# Antibody recognition of a Nif11 domain-containing protein

The antibody Fv in this study covered a largely acidic surface of a Nif11 domain-containing protein from an unclassified member of the Planctomycetota. The site combined a helical patch, a loop presenting proline and leucine, and a C-terminal tail rich in carboxylates. All structures and binding outcomes here were computed predictions, with nothing measured in the laboratory.

Target sequence: MTPPDSSKTPKKTLKPRVSKPDEMSGDLIEFINAIDEFKRRNMVAHLTLERVIDVVHELGYVCPLGKADADEIAYISDAVDEYKRSHQRLFPNWSEVFEVLREIGYERDGDE

Starting design: VH: EVQLVESGGGLIQPGGSLRLSCAASGLLVRFLNMHWVRQAPGKGLEWVSVLNHKGNTNYADSVKGRFTISRNNSKNTLYLQMNSLRAEDTAIYYCARTNNRYFLSWGQGTLVTVSS VL: DIQMTQSPSSVSASVGDRVTITCRASQGISNYLAWYQQKPGKAPQLLIYAASKLKSGVPPRFSGSGSGTDFTLTITSLQPEDFASYYCQQSYNEMRLTFGGGTKVEIK

Structure prediction before any mutation:
């Protein structure tokens, strides 16, 4: 259950934000575990946004706008970029990425 | 965790104007298909307007030319500007969002009463 | 606009009854049909989407069927919490939605 990039983790940890495992939602824990499993399964250290999309789909999350690979990548990329600007974050951790996905409407009851 | 909170309803005379607000938390209005839906007292639901994630708008014929949907992304707030109000515009106004085609999140509504 | 004709407008029923509500679209809308439940003083809540798919957390006594122009919502064993108003909604054009007139399910 590790952040996506070690350079983001050591220098940017905000320990008061995530002080105990029970402050993380079950859905967030599930997402982080799925990311770690995907990395191990595919023997990679990093995930492209396209691969993160694959992980959320494996978990049953659906794009709220209808599915098209180019549009979905752009949709998520635009939201993550806005998050970076508005929160002055160069390298969002997986908790922040998941929150962005939920805020732009990713959930498991959608229709594709 | 998701909340849509409408405000700005009240009593207004025919021909008057009101602006409704919908403050969102847990959702980013810039990235979603946002709607206004109204319900006259004791009556059914009536779709009013949409502002989609690309910034395109549409309106029910009953309000077209009088109502304008908009948003302020920095405040994460959706608006409905209502001009030239009529008695038949009296309703509870709901802010809502769709996932492509279906309403998944609704506010609690704000009452607009247009009375001569 | 695509008109949605919903019937009946009301039904009196007892706990345990089977209740059937229908919607007819003025043109074909494929399966772009949803059903909502609204309790007094509350906003509507999604029950069924894509004509027949149950939203997570909705009891299995609710079911939806139909495609094209004719759609049905069925409650197979009415419970006390099911006394509410029900609305269908088409989204064939996602930029121009319409609701049915509603069905009030009342205790007999």
């Amino acid at each position: 259950m590790t952040p996506p990039d070690s350079s983001k983790t050591p220098k940017k940890t905000l320990k008061p934000r995530v002080s105990k495992p029970d402050e993380m939602s079950g859905d967030l824990i599930e997402f982080i575990n799925a990311i770690d499993e995907f990395k191990r399964r595919n023997m990679v250290a990093h995930l492209t946004l396209e691969r993160v999309i694959d992980v959320v789909h494996e978990l049953g999350y659906v794009c709220p706008l209808g599915k098209a690979d180019a549009d979905e990548i752009a949709y998520i990329s635009d939201a993550v970029d806005e998050y970076k600007r508005s929160h002055q974050r160069l390298f969002p951790n997986w908790s922040e990425v998941f929150e962005v996905l939920r805020e732009i409407g990713y959930e498991r009851d959608g229709d594709e | 965790e998701v909340q849509l909170v409408e405000s700005g309803g009240g009593l207004i005379q025919p021909g008057g104007s009101l602006r409704l607000s919908c403050a969102a938390s847990g959702l980013l209005v810039r990235f979603l298909n946002m709607h206004w839906v109204r319900q006259a007292p004791g009556k059914g639901l009536e779709w009013v307007s949409v502002l989609n994630h690309k910034g395109n708008t549409n309106y029910a014929d009953s309000v077209k030319g009088r109502f304008t949907i908009s948003r302020n992304n920095s405040k994460n707030t959706l608006y409905l500007q209502m001009n030239s109000l009529r008695a038949e515009d009296t309703a509870i106004y709901y802010c809502a969002r769709t996932n492509n085609r279906y309403f998944l999140s609704w506010g609690q509504g704000t009452l607009v009463t247009v009375s001569s | 606009d695509i008109q949605m004709t919903q019937s009946p407008s009301s039904v009196s029923a007892s706990v345990g009854d089977r209740v059937t509500i229908t919607c007819r679209a003025s043109q074909g809308i494929s399966n772009y049909l949803a059903w909502y439940q609204q309790k007094p003083g509350k906003a509507p809540q999604l029950l069924i989407y894509a004509a027949s798919k149950l939203k997570s957390g909705v009891p299995p006594r609710f079911s939806g069927s139909g495609s094209g122009t004719d759609f049905t919502l069925t409650i197979t064993s009415l419970q006390p919490e099911d006394f509410a108003s029900y609305y269908c909604q088409q989204s064939y054009n996602e930029m121009r939605l319409t609701f049915g007139g509603g069905t009030k399910v009342e205790i007999k």

Numbering runs sequentially along each chain and follows no antibody scheme. Binder residues are labelled VH or VL, and unlabelled residues belong to the target.

In the starting model, CDR-H1 covered the helical patch, with VH Phe31 lying against Tyr75, Asp78, Ala79, Glu82 and Ile104. CDR-H2 and CDR-H3 met the target loop at Pro64 and Leu65. Along the tail, VH Arg97, VL Lys55 and VL Lys53 paired with Glu107, Asp109 and Asp111, respectively. Each design was made from the best design so far and compared with it.

## 1. VH L27P and VL Y49F

With VH L27P and VL Y49F, the design was predicted to bind far worse. VH Leu27 in CDR-H1 had only grazed Arg102 and Glu103, while the framework residue VL Tyr49 lay against Gly110 and Asp111. Proline restricts the backbone and phenylalanine lacks tyrosine's hydroxyl, but no reliable complex emerged to show which mattered.

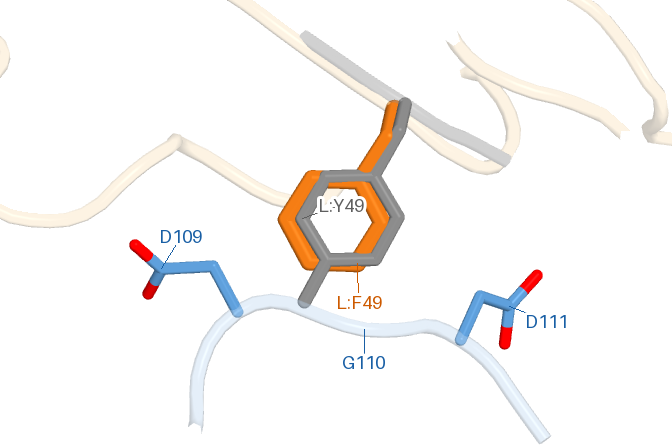
VL Y49F overlaid on the earlier pose, with the old side chain gray, the new one orange and target Asp109, Gly110 and Asp111 blue. These views use one predicted model apiece and draw its polar contacts as dashes; the text goes by what most predictions agree on, which may be fewer bonds.

## 2. VH R30G and N99V

Pairing VH R30G with N99V made predicted binding far worse. VH Arg30 had formed salt bridges to Asp78 and Glu82, and VH Asn99 had rested on Pro64. The variant could not be placed with confidence. Glycine cannot pair with those helical carboxylates, a plausible cost, although the valine may also have contributed.

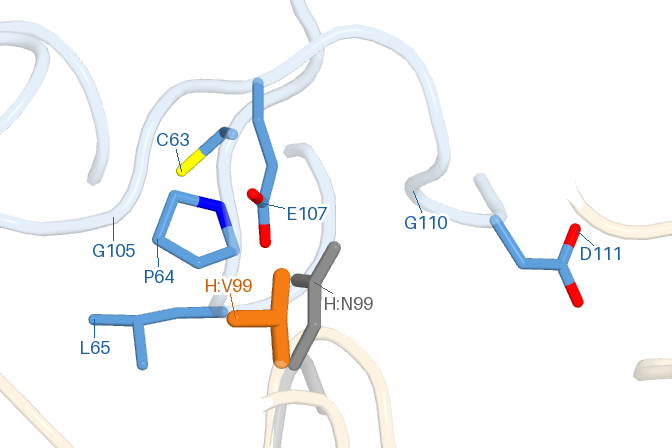
VH N99V overlaid on the earlier pose, near target Pro64, Leu65 and Glu107.

## 3. VH F103R

The VH F103R design was predicted to bind better and became the best design so far. VH Phe103 in CDR-H3 had made no lasting target contact, whereas arginine formed a salt bridge with Asp109. The binder settled differently, giving up packing between VH Leu32 and Ile104, VH Asn99 and Pro64, and VH Tyr102 and Asp111. Placing a positive charge beside the acidic tail apparently outweighed those losses.

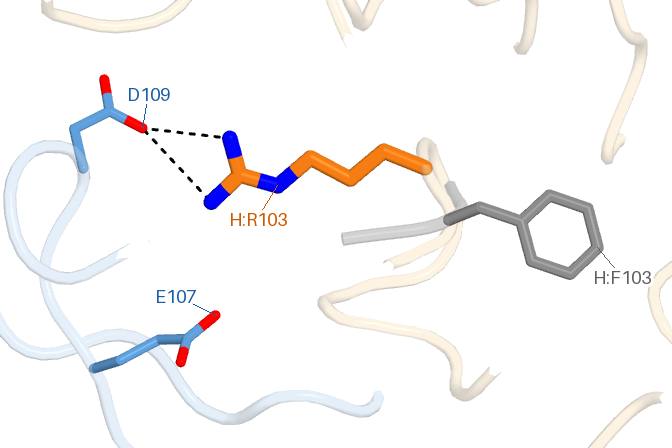
VH F103R with target Glu107 and Asp109, the old binder overlaid on the new pose.

## 4. VH G26R and L27P

Adding VH G26R and L27P gave a design predicted to bind far worse. Both original residues had lightly brushed Arg102 and Glu103, and the variant had no dependable placement. The proline shared with design 1 suggested a distorted CDR-H1, though neither design isolated that edit.

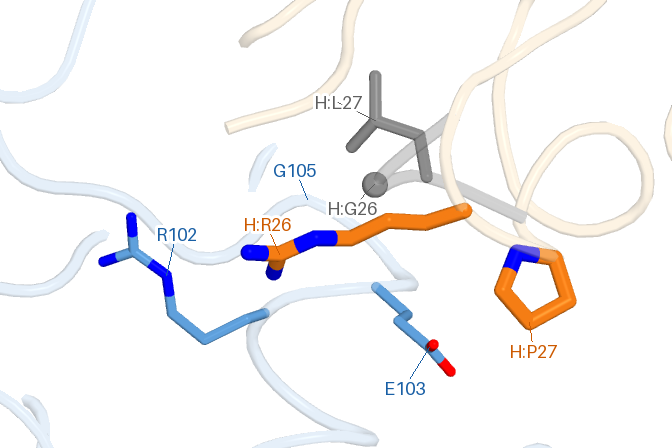
VH G26R and L27P overlaid on the earlier pose, with target Arg102, Glu103 and Gly105.

## 5. VH F31Y and H53A

Predicted binding was far worse after VH F31Y and H53A. VH Phe31 had packed across the helical patch and hydrogen-bonded to Tyr75 through its backbone, while VH His53 in CDR-H2 leaned on Leu65. An added hydroxyl might have crowded the patch, or alanine might have left Leu65 uncovered, but the new complex was too uncertain to tell.

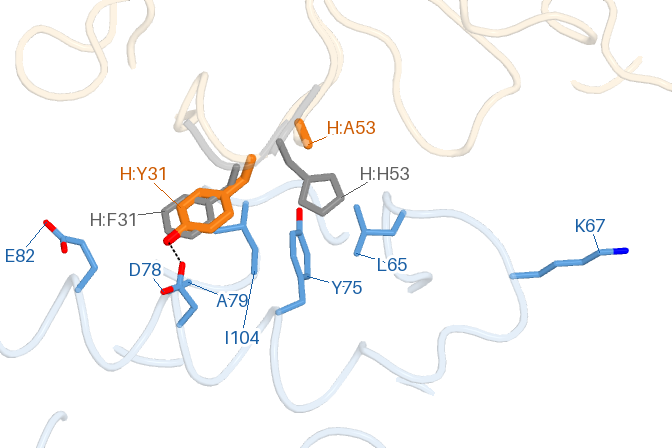
VH F31Y and H53A with target Leu65, Tyr75, Ala79 and Ile104.

## 6. VH N33D

VH N33D left predicted binding about the same and was not retained. Asparagine at this CDR-H1 position had skimmed Leu65, and aspartate packed against it. VH Leu32 also gained contact with Pro64, and VH His53 with Lys67. A closer fit to the target loop was evidently not enough by itself.

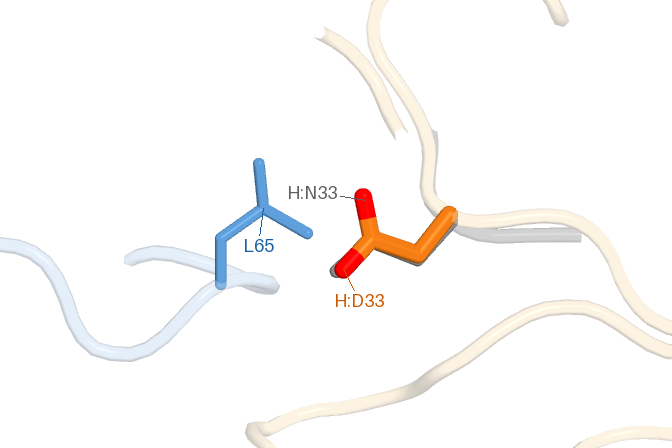
VH N33D beside target Leu65.

## 7. VH L28T and R30Y

The design carrying VH L28T and R30Y was predicted to bind far worse. VH Leu28 had packed against Glu103, their backbones joined by a hydrogen bond, and VH Arg30 had paired with Glu82. No trustworthy arrangement was found for the variant. Losing the leucine's nonpolar bulk, the arginine's charge or both could have loosened CDR-H1 from the helices.

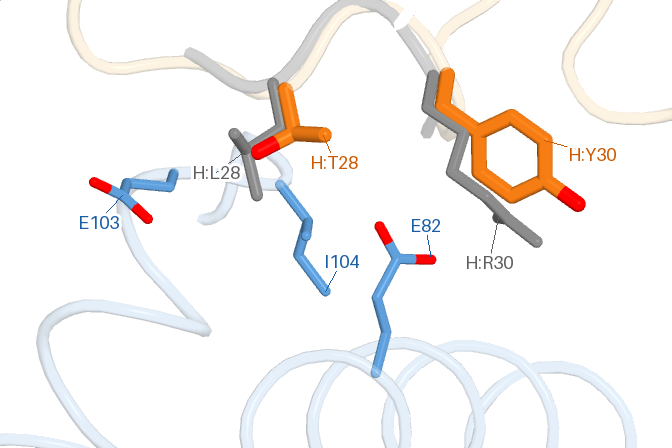
VH L28T and R30Y overlaid on the earlier pose, with target Glu82, Glu103 and Ile104.

## 8. VH N33Y

With VH N33Y, the design was predicted to bind about as well as before, and the edit was set aside. Tyrosine turned a glancing contact with Leu65 into packing, as aspartate had. That such different side chains behaved alike suggested a tolerant position.

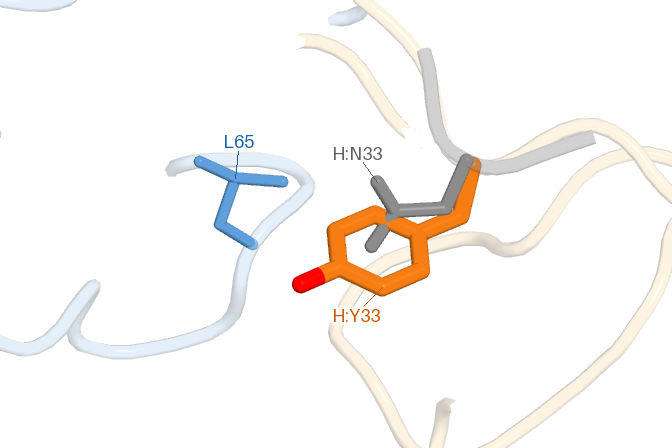
VH N33Y beside target Leu65.

## 9. VH R97K and VL Y49S

Together, VH R97K and VL Y49S worsened predicted binding. VH Arg97 had bridged Glu107 and Glu112, whereas lysine, lacking the broad guanidinium group, held only Glu107. VL Ser49 lost the tyrosine's packing and hydrogen bond with Asp109. Either edit could have weakened the hold on the tail, despite a new hydrogen bond from VH Asn99 to Glu112.

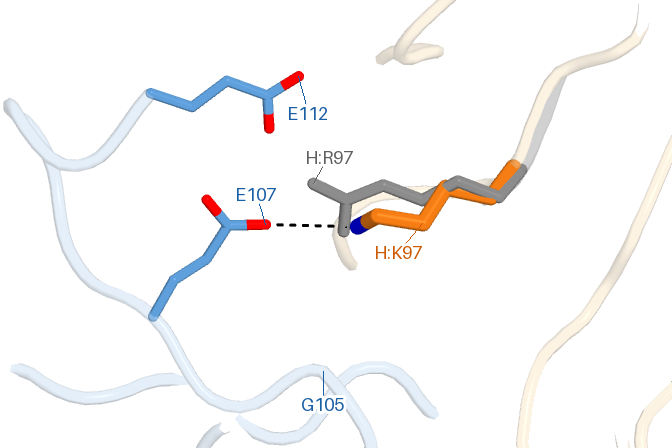
VH R97K with target Gly105, Glu107 and Glu112.

## 10. VH N33D and T98P

The combination of VH N33D and T98P was predicted to bind better, and both edits joined VH F103R in the best design so far. The loop contacts of design 6 returned, and VH Asn99 gained a hydrogen bond to Glu112. VH Pro98 itself only brushed Pro64 and Leu65, little more than threonine had done. Since VH N33D alone was neutral, the proline probably made the difference, perhaps by stiffening CDR-H3. Whether it needed the aspartate was not tested.

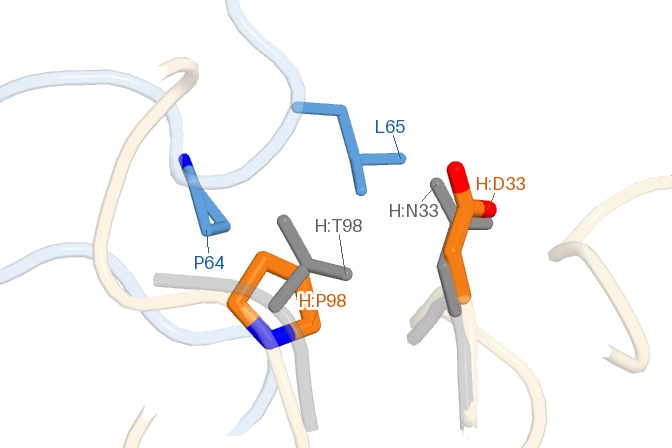
VH N33D and T98P with target Pro64 and Leu65.

## 11. VH L27A

The single edit VH L27A made predicted binding far worse. Alanine grazed Arg102, Glu103 and Gly105 just as leucine had, so the contacts did not explain the result. The leucine may have supported the shape of CDR-H1 from within, which would also fit both designs with proline here.

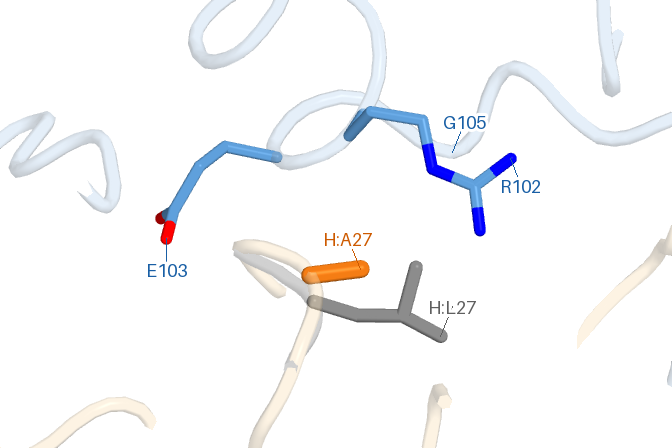
VH L27A with target Arg102, Glu103 and Gly105, the old binder overlaid on the new pose.

## 12. VH R97T

After VH R97T, the design was predicted to bind far worse. Short, neutral threonine lost the salt bridge to Glu107 and found no stable partner. The binder moved, separating VH Asp33 from Leu65 and VH His53 from Lys67. Although VH Arg103 picked up Glu107, charge supplied from there apparently could not replace the original anchor.

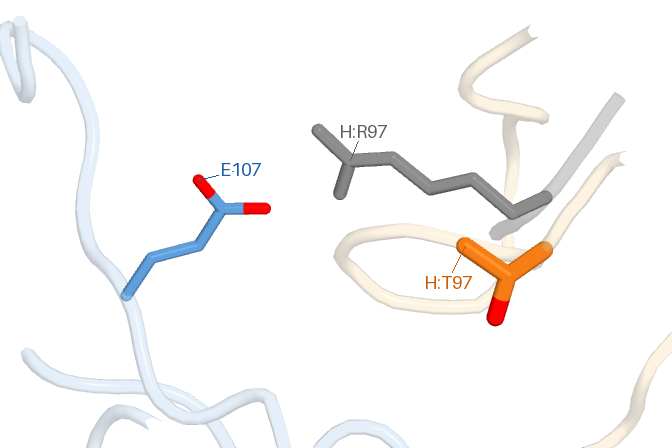
VH R97T beside target Glu107.

## 13. VH L28V

The VH L28V design was predicted to bind worse. Valine preserved the packing and backbone hydrogen bond with Glu103 and also touched Leu14. Farther away, VL Tyr32 and VL Glu94 gained contacts on the target loop, while VH Asp33 lost Leu65 and VH His53 lost Lys67. The shorter, β-branched side chain may have altered how CDR-H1 sat.

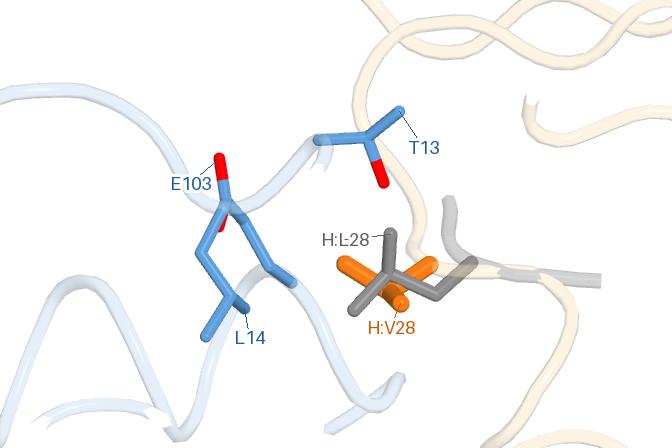
VH L28V with target Thr13, Leu14 and Glu103.

## 14. VH P98G and N99V

VH P98G with N99V led to far worse predicted binding. Glycine lost the proline's light touch on Pro64 and Leu65, and valine could not reproduce the hydrogen bonds from VH Asn99 to Glu107 and Glu112. VH Asp33 and VH His53 also lost loop contacts. A more flexible CDR-H3 and a nonpolar group beside carboxylates were both plausible causes.

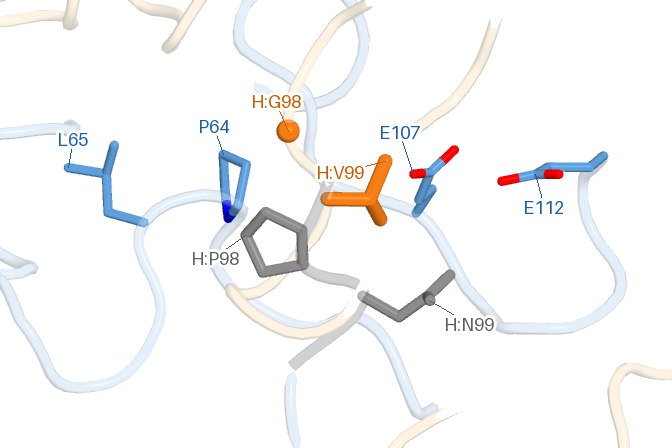
VH P98G and N99V with target Pro64, Leu65, Glu107 and Glu112.

## 15. VH G26K and N100R

With VH G26K and N100R, the Fv was predicted to bind worse. VH Lys26 stayed as peripheral as the glycine. VH Arg100, replacing an asparagine that skimmed the target loop, packed against Val62 and Arg108 and paired with Asp109. The binder shifted, however, losing the VH Arg30 bridge to Asp78 and the VH His53 hydrogen bond to Lys67. The new contacts seemingly did not repay those displaced.

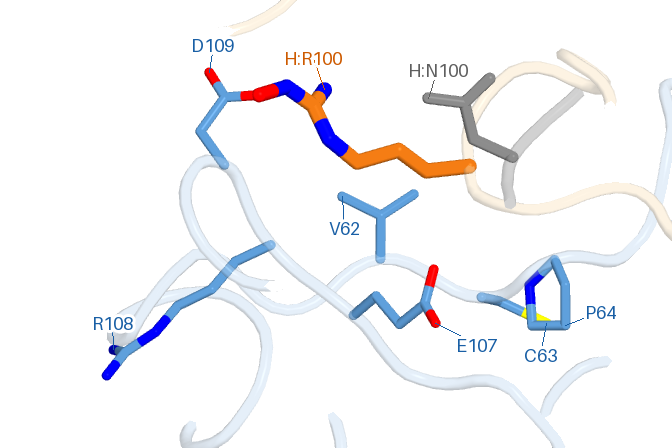
VH N100R with target Val62, Arg108 and Asp109.

## 16. VH L32I

Predicted binding was worse with VH L32I. Leucine had rested on Pro64, whereas isoleucine packed against Ile104. Despite new loop contacts from VH Asn100 and VL Glu94, VH Arg30 lost Asp78 and VH Asp33 lost Leu65. Because the two side chains are isomers, shape probably mattered more here than hydrophobicity.

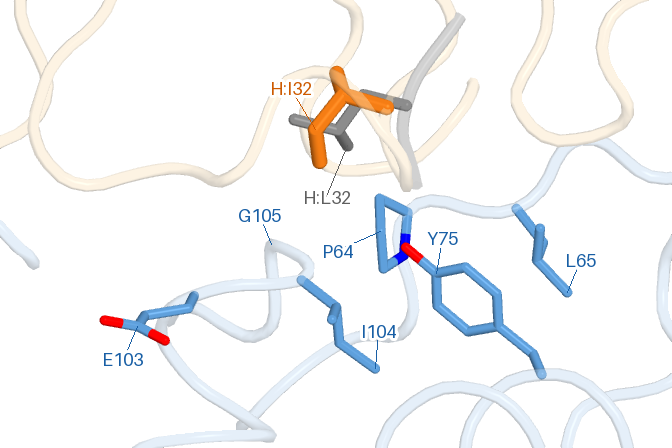
VH L32I with target Pro64, Leu65 and Ile104.

## 17. VH F31D and L32P

The design combining VH F31D and L32P was predicted to bind far worse and yielded no credible complex. The edits removed the ring covering the helical patch and the leucine against Pro64. Aspartate may have been repelled by Asp78 and Glu82, and proline may have bent CDR-H1, but their effects could not be separated.

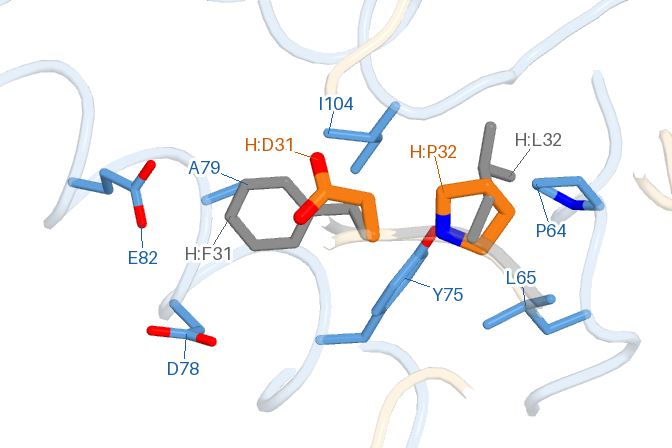
VH F31D and L32P overlaid on the earlier pose, with target Pro64, Tyr75, Asp78 and Glu82.

## 18. VH R97K and P98R

VH R97K and P98R produced a design predicted to bind worse. Lysine kept the bridge to Glu107, which VH Arg103 also joined, and VH Arg98 replaced a faint contact with a hydrogen bond to the Pro64 backbone. Meanwhile, CDR-H1 lost contacts with Asp78, Pro64 and Leu65. Losing the proline's rigidity or the guanidinium of VH Arg97 could have been responsible.

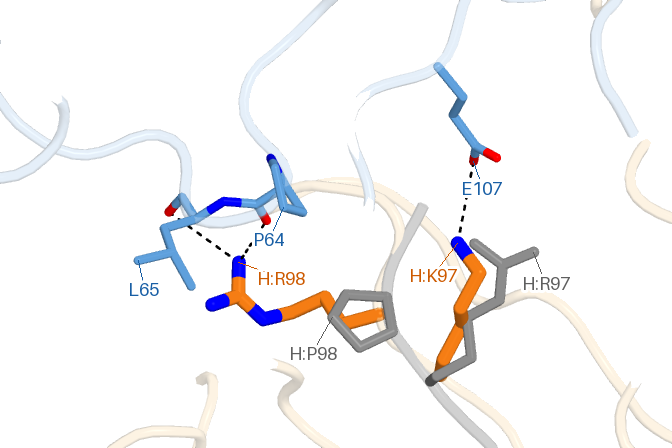
VH R97K and P98R with target Pro64, Leu65 and Glu107.

## What the target wants from a binder

Design 10, carrying VH N33D, T98P and F103R, was the best overall. It was predicted to bind far better than the starting design, with moderate confidence in the modelled interface.

Final design: VH: EVQLVESGGGLIQPGGSLRLSCAASGLLVRFLDMHWVRQAPGKGLEWVSVLNHKGNTNYADSVKGRFTISRNNSKNTLYLQMNSLRAEDTAIYYCARPNNRYRLSWGQGTLVTVSS VL: DIQMTQSPSSVSASVGDRVTITCRASQGISNYLAWYQQKPGKAPQLLIYAASKLKSGVPPRFSGSGSGTDFTLTITSLQPEDFASYYCQQSYNEMRLTFGGGTKVEIK

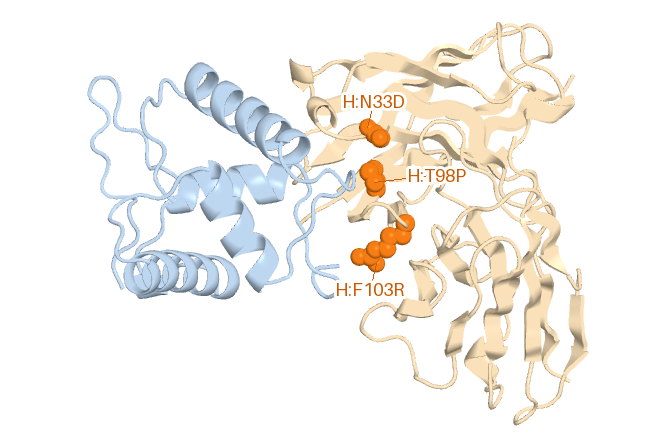
The final complex, with the target pale blue, the binder pale orange and side chains differing from the start as orange spheres.

At the acidic tail, the predictions favored well-placed positive charges and hydrogen-bond donors: VH Arg97 against Glu107, VH Arg103 against Asp109 and Glu112, and polar VH Asn99, supported by VL Tyr49 and VL Lys55. On the helices, the favored design kept aromatic VH Phe31 and cationic VH Arg30, although these two, like VH Asn99 and VL Tyr49, were changed only in paired edits.

Loop shape appeared to matter too. Leucine was preferred at VH positions 27, 28 and 32 and proline at VH 98, while VH 33 tolerated varied side chains against Leu65. The predictions argued against shortening or rebranching those leucines, putting proline into CDR-H1, removing the charge at VH 97, and adding positive residues at the expense of existing contacts.